# An antibody Fv against an AraC family regulator, mutation by mutation

The starting design was an antibody Fv that sat against a mostly helical surface of an AraC family transcriptional regulator from Niallia taxi. All structures and binding outcomes here were predicted by computation, not measured.

Target sequence: MARLADKQRNNVAPSNSYIKKALTFIHQHYDCDIQVKDIASILNLHPGYFHRIFKQHIGCTVMEYLSSVRMDKAKMLLSDTDISISDVPDYVGINSTQYFSALFKKHTLETPLLYRRKHQTIRNTIPRDDVIIENSSYNFTPF

Starting design: VH: QVQLQQSGTELKKPGASVKISCKATGYTITDHDMEWIKQRPGHGLEWIGEIYPKEGITFYNENFKGKATFTANTSSNTVYMQLSSLTSEDSAVYYCARDYDDHAFDYWGQGTLVTVSA VL: DIVMTQSQKFMSTSVGDRVSVTCKASQNVGNSVAWYQEKPGQSPKTLIYSASKRASGVPDRFTGSASGTDFTLTITNVQSEDLAEYFCQQLSGSTITFGGGTKLEIK

A model of the two together, with the target as the first chain:
Amino acid sequence: MARLADKQRNNVAPSNSYIKKALTFIHQHYDCDIQVKDIASILNLHPGYFHRIFKQHIGCTVMEYLSSVRMDKAKMLLSDTDISISDVPDYVGINSTQYFSALFKKHTLETPLLYRRKHQTIRNTIPRDDVIIENSSYNFTPF
Amino acid sequence: QVQLQQSGTELKKPGASVKISCKATGYTITDHDMEWIKQRPGHGLEWIGEIYPKEGITFYNENFKGKATFTANTSSNTVYMQLSSLTSEDSAVYYCARDYDDHAFDYWGQGTLVTVSA
Amino acid sequence: DIVMTQSQKFMSTSVGDRVSVTCKASQNVGNSVAWYQEKPGQSPKTLIYSASKRASGVPDRFTGSASGTDFTLTITNVQSEDLAEYFCQQLSGSTITFGGGTKLEIK
């Protein structure tokens, strides 16, 4: 049945609805392996059609958009938490530390380390068994 | 620098097939869609379709379904278009072009002339 | 399919003149229009994207504009190297389509 192909011709408003659903899915699952065909399947759309309408409405591919979402989340982890820089890629669904560092620098124009130094406003505030936690090499003064 | 290098001129008989290659340098083909365009003298430019090499997803202009088939070899950074059951109407210059997220085709191959004659 | 109509197939002009190449879409395409220059013996080159944005390295004398479904490429201070065929393109529909082309001749 060609019903999905028929939607290509009449779908200004329906395309916006599919795009909203796709964006919601990406923001909810950015830390998972996402492909264009996975989202198209969830939406009951031909993958090539979905790929095209996404580019047309968003101005970039699903994978480019996903990378941007992941980088925005990485920025938050670097600025707002003490999560090790080497662990941040896994939290945002990126398996390669080298790829993550390159992508992050492309996105922000800064390395993850430099970004953390400039933007981390959170101190070690955990009181705990802190007797041993004096770490002079990590006493960053946020700006 | 991005370049798209296409295979050379093809002389074919009606009913044959032809396979045109488009080798990319300066970027990785899984990062962008690749488009195929037909140009006949006096007939302007006609979009054949596209391939998204990252997932092997294709989309064809209805006028070329069954005529054109796109494939990609990511290890050689090359995309291909095969034209089947050639007729004289398939005589044209064929371009590959890189898509810039549906804003424009930002890099074009040099074109491949296909001539179909008895 | 969305039809892009370039009603003038040929235009003649002189160096230093101002010329406008027009293109009409058969339905609303928003700003999803590009313009290409094809010089003799060369593959197409992008001049304008998103209806009005110049591609990198394109001289300021090329401008794109839109009014509803009417799209215009304006070339001011025409130069001899502007001898080419100019195509509009829409990227809004599921099928990408091009205008029929306008050949600009320099007298």

Numbering runs sequentially along each chain. Binder residues carry a VH or VL label, and unlabelled residues belong to the target.

In the starting model, VH Asp33, VH Glu50, VH Asp99 and VH Asp102 formed an acidic cluster around the target's Arg52 and Lys55. CDR-H2 covered a neighboring patch that included Val36, Pro47, His51 and Met63, while the CDR-L3 backbone hydrogen bonded to Arg52 and Gln56. Each variant was made from, and compared with, the best design so far, which I call the parent sequence.

## CDR-L3 and CDR-H2

VL Ser94Pro changed a residue whose backbone hydrogen bonded to Arg52. Set against the parent sequence, the variant was predicted to bind less well and was dropped. It could not be placed reliably on the target, so its contacts were unknown. Proline restricts the backbone, which may have been awkward in this particular sequence context.

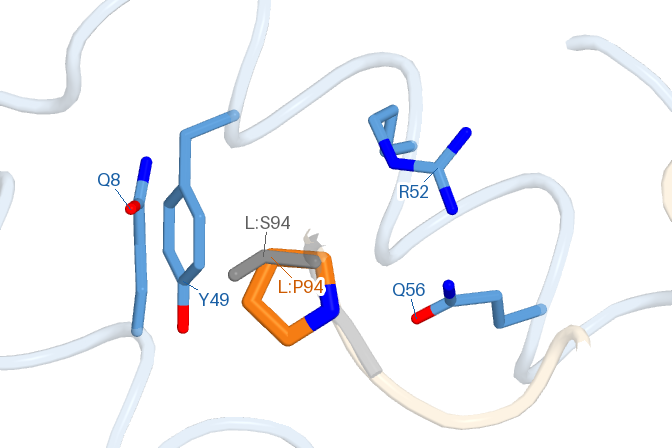
VL Ser94Pro is laid onto the parent's pose near target Gln8, Tyr49, Arg52 and Gln56, with the old side chain gray, the new one orange and target residues blue. These views use one predicted model apiece and draw its polar contacts as dashes; the text counts only contacts that most of the models share.

VH Thr58Ile replaced a CDR-H2 residue that only grazed His46 and Gly48. Predicted binding went down sharply, and the threonine stayed. No dependable bound structure emerged, and such faint original contacts do not explain so large a loss. Perhaps the hydroxyl helped organize the strand carrying VH Ile57 and VH Phe59, both of which lay against the target.

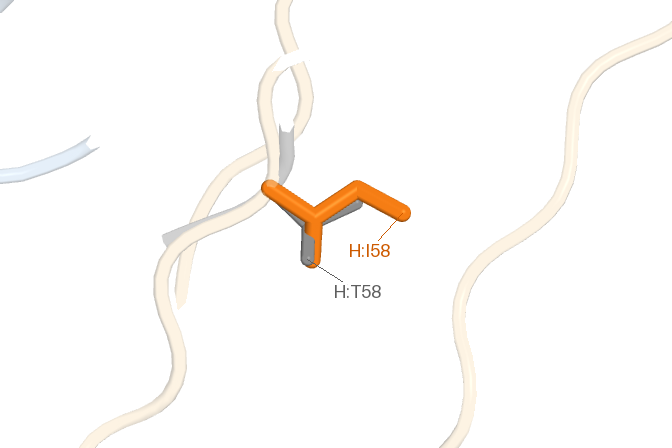
VH Thr58Ile is shown in close-up, with no target residue near enough to be drawn.

VL Leu91Ala shortened a CDR-L3 residue that hydrogen bonded to Gln56 through its backbone. The variant's modelled binding fell far short of the parent's, so it was discarded. Its position on the target was uncertain. Alanine has the same backbone groups as leucine, which suggests that the larger side chain was needed to hold the loop in place.

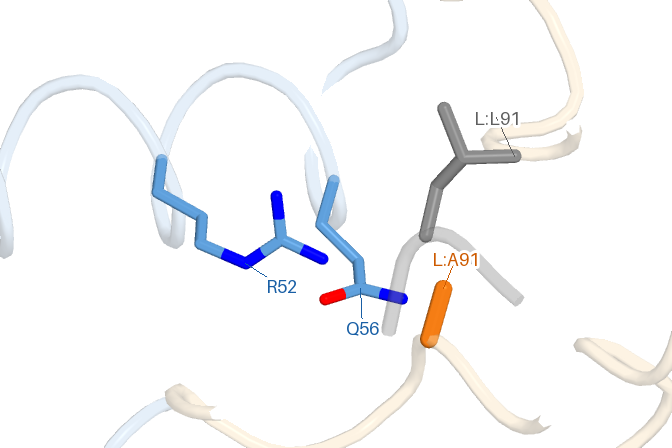
VL Leu91Ala is shown with target Arg52 and Gln56.

VH Ile57Glu put a charge where isoleucine had rested against Val36 and Pro47. The computed call was much worse, and isoleucine was kept. There was no trustworthy model of the new contacts, but a carboxylate is costly to strip of water, and these nonpolar neighbors probably offered little in return.

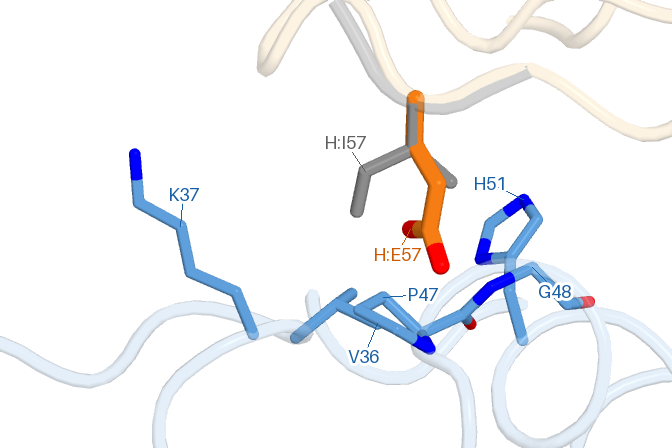
VH Ile57Glu is laid onto the parent's pose beside target Val36, Lys37, Pro47, Gly48 and His51.

VH Glu55Asp kept the charge but removed a methylene. The glutamate had lain against Gln35 and Val36 and hydrogen bonded to the backbone of Val36 and Lys37. With aspartate, the predicted complex appeared far less stable, and the parent was retained. The binding geometry was unresolved. Hydrogen bonds are sensitive to distance and angle, so the shorter side chain may have been unable to reach the target backbone.

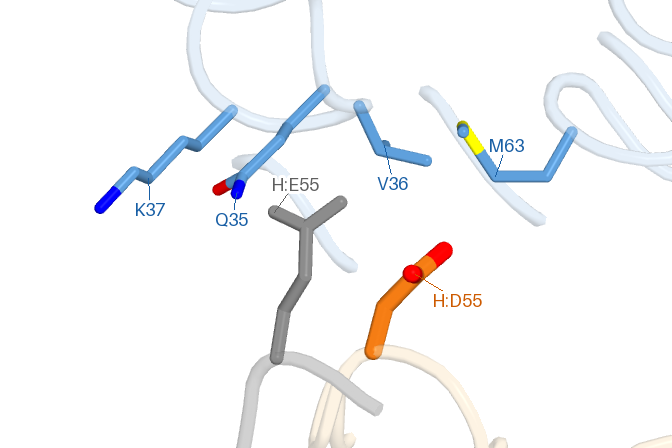
VH Glu55Asp is shown with target Gln35, Val36, Lys37 and Met63.

## CDR-H3 and the acidic cluster

VH Asp101Asn neutralized a CDR-H3 residue that touched Cys60 and sat close to Glu64. The predicted effect on binding was favorable, and this variant became the parent sequence. The asparagine lay against Gly59 and Cys60 and hydrogen bonded to Glu64. The likeliest benefit was relief of the repulsion between neighboring carboxylates, since the amide has nearly the same shape without the charge.

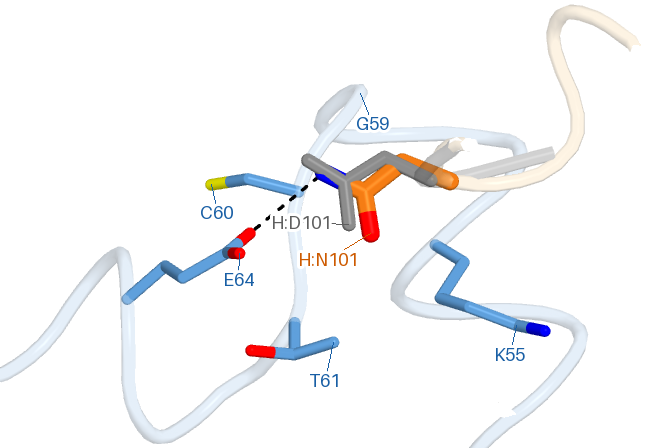
VH Asp101Asn is shown with target Lys55, Gly59, Cys60, Thr61 and Glu64.

VH Asp33Leu, VH Glu50Asp and VH Tyr52Trp came together. VH Asp33 had contacted His51 and Lys55, with a hydrogen bond to the former and a salt bridge to the latter. VH Glu50 had paired with Arg52 and Lys55, and VH Tyr52 had leaned on Val36 and His51. Against the new parent, predicted binding was far inferior, and none of the mutations was kept. The Fv had no well-defined placement. Lost charge, shorter reach and a bulkier ring were all plausible causes, but they could not be separated.

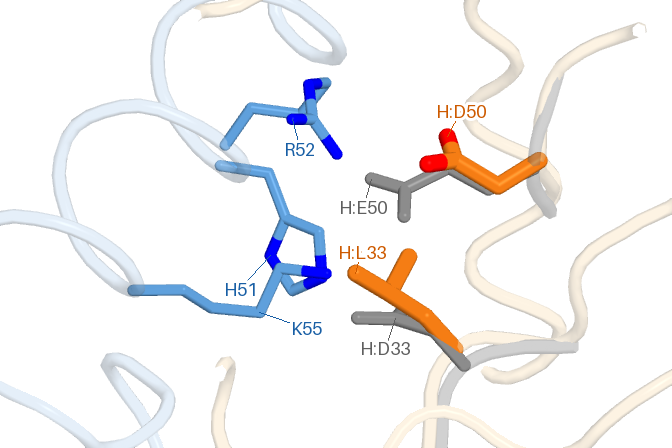
VH Asp33Leu and VH Glu50Asp are laid onto the parent's pose near target His51, Arg52 and Lys55.

Another variant combined VH Glu50Asp with VH Lys54Val and VH Asn101Met. This shortened the same partner of Arg52 and Lys55, replaced a lysine resting on Met63, and removed the amide that met Gly59, Cys60 and Glu64. Expected binding dropped steeply, leaving the parent unchanged. No reliable contacts could be read. Both triple variants shared VH Glu50Asp, which made it a suspect, although it was never tested alone.

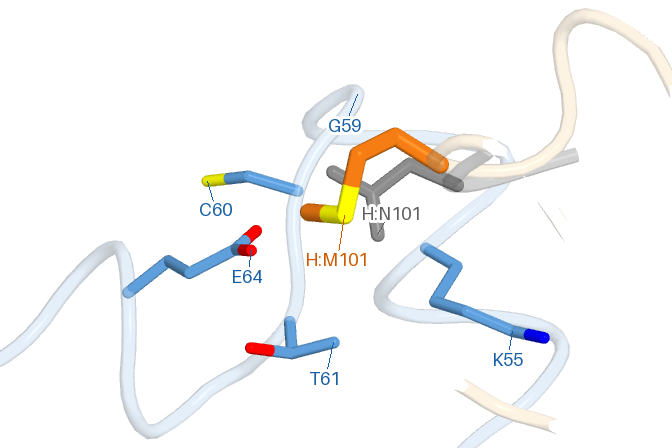
VH Asn101Met is laid onto the parent's pose near target Lys55, Gly59, Cys60, Thr61 and Glu64.

VH Asp102Gly removed a side chain that formed salt bridges with Arg52 and Lys55 and both touched and hydrogen bonded to Gln56. The variant outperformed the parent in predicted binding and replaced it, with VH Asn101 carried along.

The glycine hydrogen bonded to Gln56 through its backbone, and the Fv shifted on the target. VH Tyr52 gained contact with Thr61, VH Glu55 with Met63, and VH Ile57 with His51. VH Asp33 lost its close packing against His51 and Lys55 but kept its polar bonds to them, and VH Trp47 came away from Arg52. Glycine's small size and flexibility probably allowed a fit worth more than the lost salt bridges, especially with other acidic residues nearby.

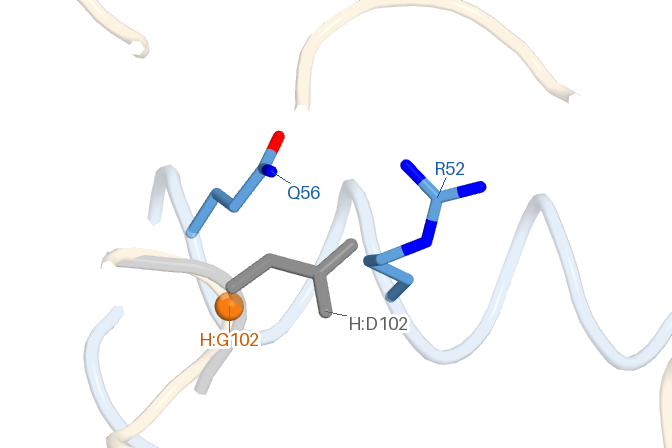
VH Asp102Gly is shown with target Arg52 and Gln56, with the previous binder laid onto the new pose.

## The loops around target Arg52 and Gln56

VL Leu91Ile altered a residue whose backbone now hydrogen bonded to both Arg52 and Gln56. The prediction came out much worse, so leucine stayed. Isoleucine only brushed Arg52. Elsewhere, VH Ile57 lost His51, and VH Asn101 lost the hydrogen bond it had been making to the Gly59 backbone. Branching next to the main chain may have distorted CDR-L3. Together with the alanine result, this suggested that leucine's particular shape mattered.

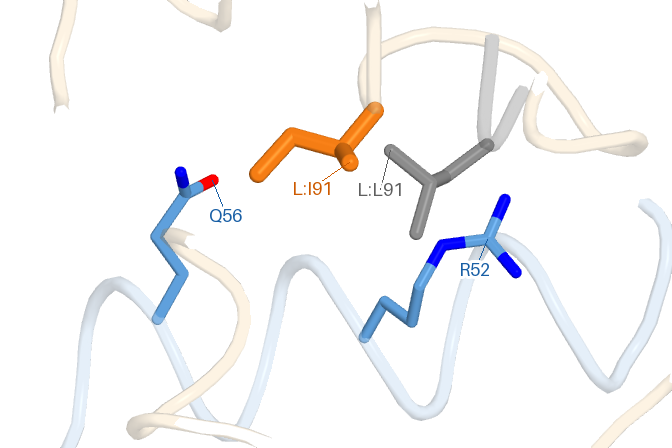
VL Leu91Ile is shown with target Arg52 and Gln56.

VH Gly102Pro put a rigid ring where the glycine backbone had bonded to Gln56. Carrying proline, the modelled complex looked far less stable than the parent's, and the variant was set aside. No convincing bound arrangement was found. Proline lacks an amide hydrogen and cannot adopt many of glycine's backbone angles, and either difference could have disrupted the loop.

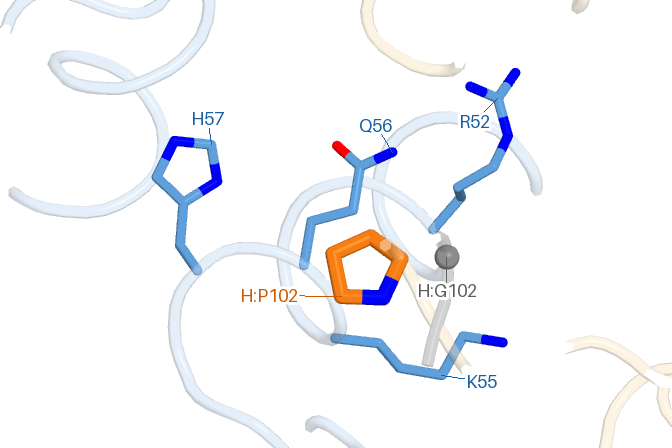
VH Gly102Pro is laid onto the parent's pose beside target Arg52, Lys55, Gln56 and His57.

VH Asp33Thr, VH Gly102Ser and VL Ser32Leu were tried as a set. The aspartate had bonded to His51 and Lys55, the glycine backbone had bonded to Gln56, and the CDR-L1 serine had just skimmed Gln56. The computed effect was strongly unfavorable, and the parent stood.

VH Thr33 kept only a faint contact with His51. VH Ser102 retained the backbone bond and pressed against Arg52 and Gln56, VL Leu32 also met Gln56, and VH Asn101 lost its bond to Gly59. The added packing may have failed to repay the lost polar interactions, or may itself have crowded the site. No single mutation could be blamed.

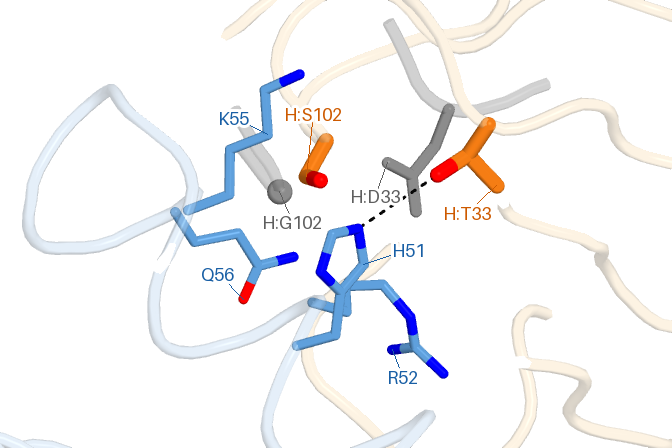
VH Gly102Ser and VH Asp33Thr are shown with target His51, Arg52, Lys55 and Gln56.

## CDR-H3 and the VL loops

VH Asn101Gly, VL Asn28Thr and VL Ser94Pro were introduced together. VH Asn101 had hydrogen bonded to the Gly59 backbone, and VL Asn28 had made no consistent target contact. VL Ser94 had rested on Tyr49 while its backbone bonded to Arg52. Compared with the parent, predicted binding was superior, and all three mutations were carried forward.

VH Gly101 lightly touched Lys55 and Gln56, VL Thr28 grazed Asn10 and Asn11, and VL Pro94 kept the serine's interactions. These contacts did not readily explain the gain. The proline had been unfavorable alone in the starting design, so either the shifted interface accommodated it or its companions outweighed its cost.

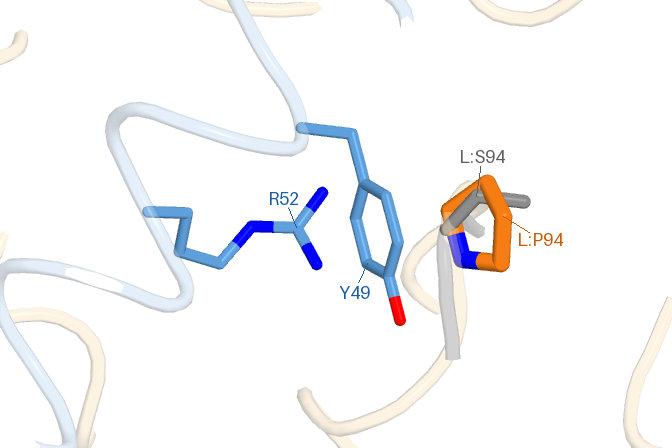
VL Ser94Pro is shown with target Tyr49 and Arg52.

VH Gly101Asn restored the amide where glycine had only brushed Lys55 and Gln56, leaving both VL mutations in place. Predicted binding went down, so glycine was retained. The asparagine had nevertheless regained its hydrogen bond to the Gly59 backbone. This reversal isolated a preference for glycine in this background, perhaps because room or backbone freedom in CDR-H3 was worth more than that bond.

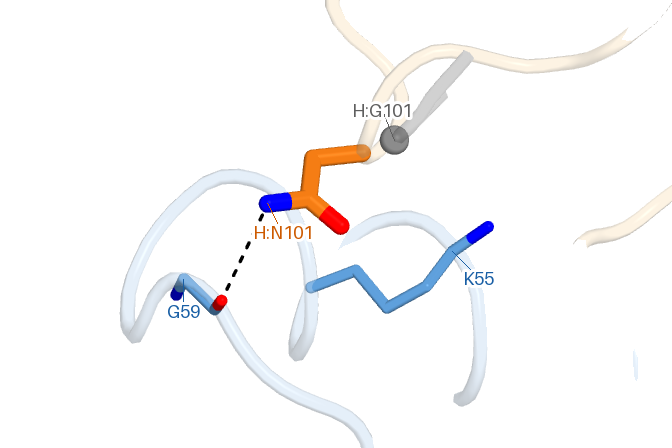
VH Gly101Asn is shown with target Lys55 and Gly59.

## The interface as a whole

The best design carried VH Asp101Gly, VH Asp102Gly, VL Asn28Thr and VL Ser94Pro. It was predicted to bind far better than the start, and its interface was modelled with confidence.

Final design: VH: QVQLQQSGTELKKPGASVKISCKATGYTITDHDMEWIKQRPGHGLEWIGEIYPKEGITFYNENFKGKATFTANTSSNTVYMQLSSLTSEDSAVYYCARDYGGHAFDYWGQGTLVTVSA VL: DIVMTQSQKFMSTSVGDRVSVTCKASQTVGNSVAWYQEKPGQSPKTLIYSASKRASGVPDRFTGSASGTDFTLTITNVQSEDLAEYFCQQLSGPTITFGGGTKLEIK

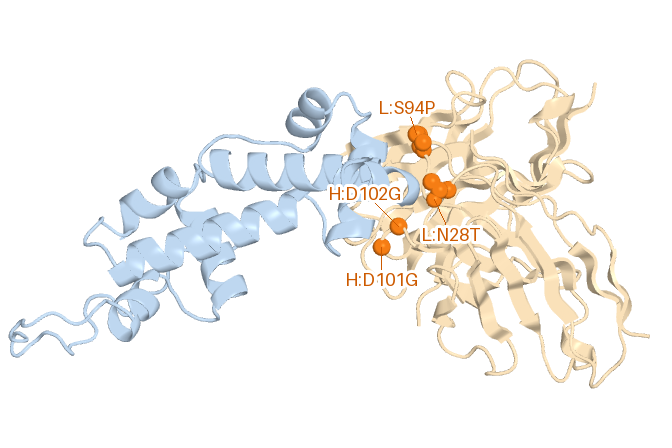
The whole final complex is shown with the target pale blue, the binder pale orange and the side chains that differ from the start as orange spheres.

The predictions favor a binder centered on the target's Arg52, Lys55 and Gln56. Acidic side chains serve the basic pair: VH Glu50 meets Arg52, while VH Asp33 and VH Asp99 meet Lys55. The CDR-L3 backbone adds hydrogen bonds to Tyr49, Arg52 and Gln56, apparently supported by VL Leu91, and VL Ile96 lies against Arg52.

On the adjacent patch, they favor aromatic and nonpolar cover, with VH Tyr52 on His51 and Thr61, VH Ile57 on Val36 and His51, and VH Phe59 on His46, Gly48 and Tyr49. In CDR-H3, they favor glycine at VH positions 101 and 102, even at the price of side-chain hydrogen bonds and salt bridges. Neither VL Thr28 nor VL Pro94 was shown to help alone.

The predictions argue against aspartate at VH 101 or 102, proline at VH 102, glutamate at VH 57, a shorter acid at VH 55, isoleucine in place of VH Thr58, and alanine or isoleucine at VL 91. VH Asp33 and VH Glu50 also look best left alone, though they were only changed alongside other mutations.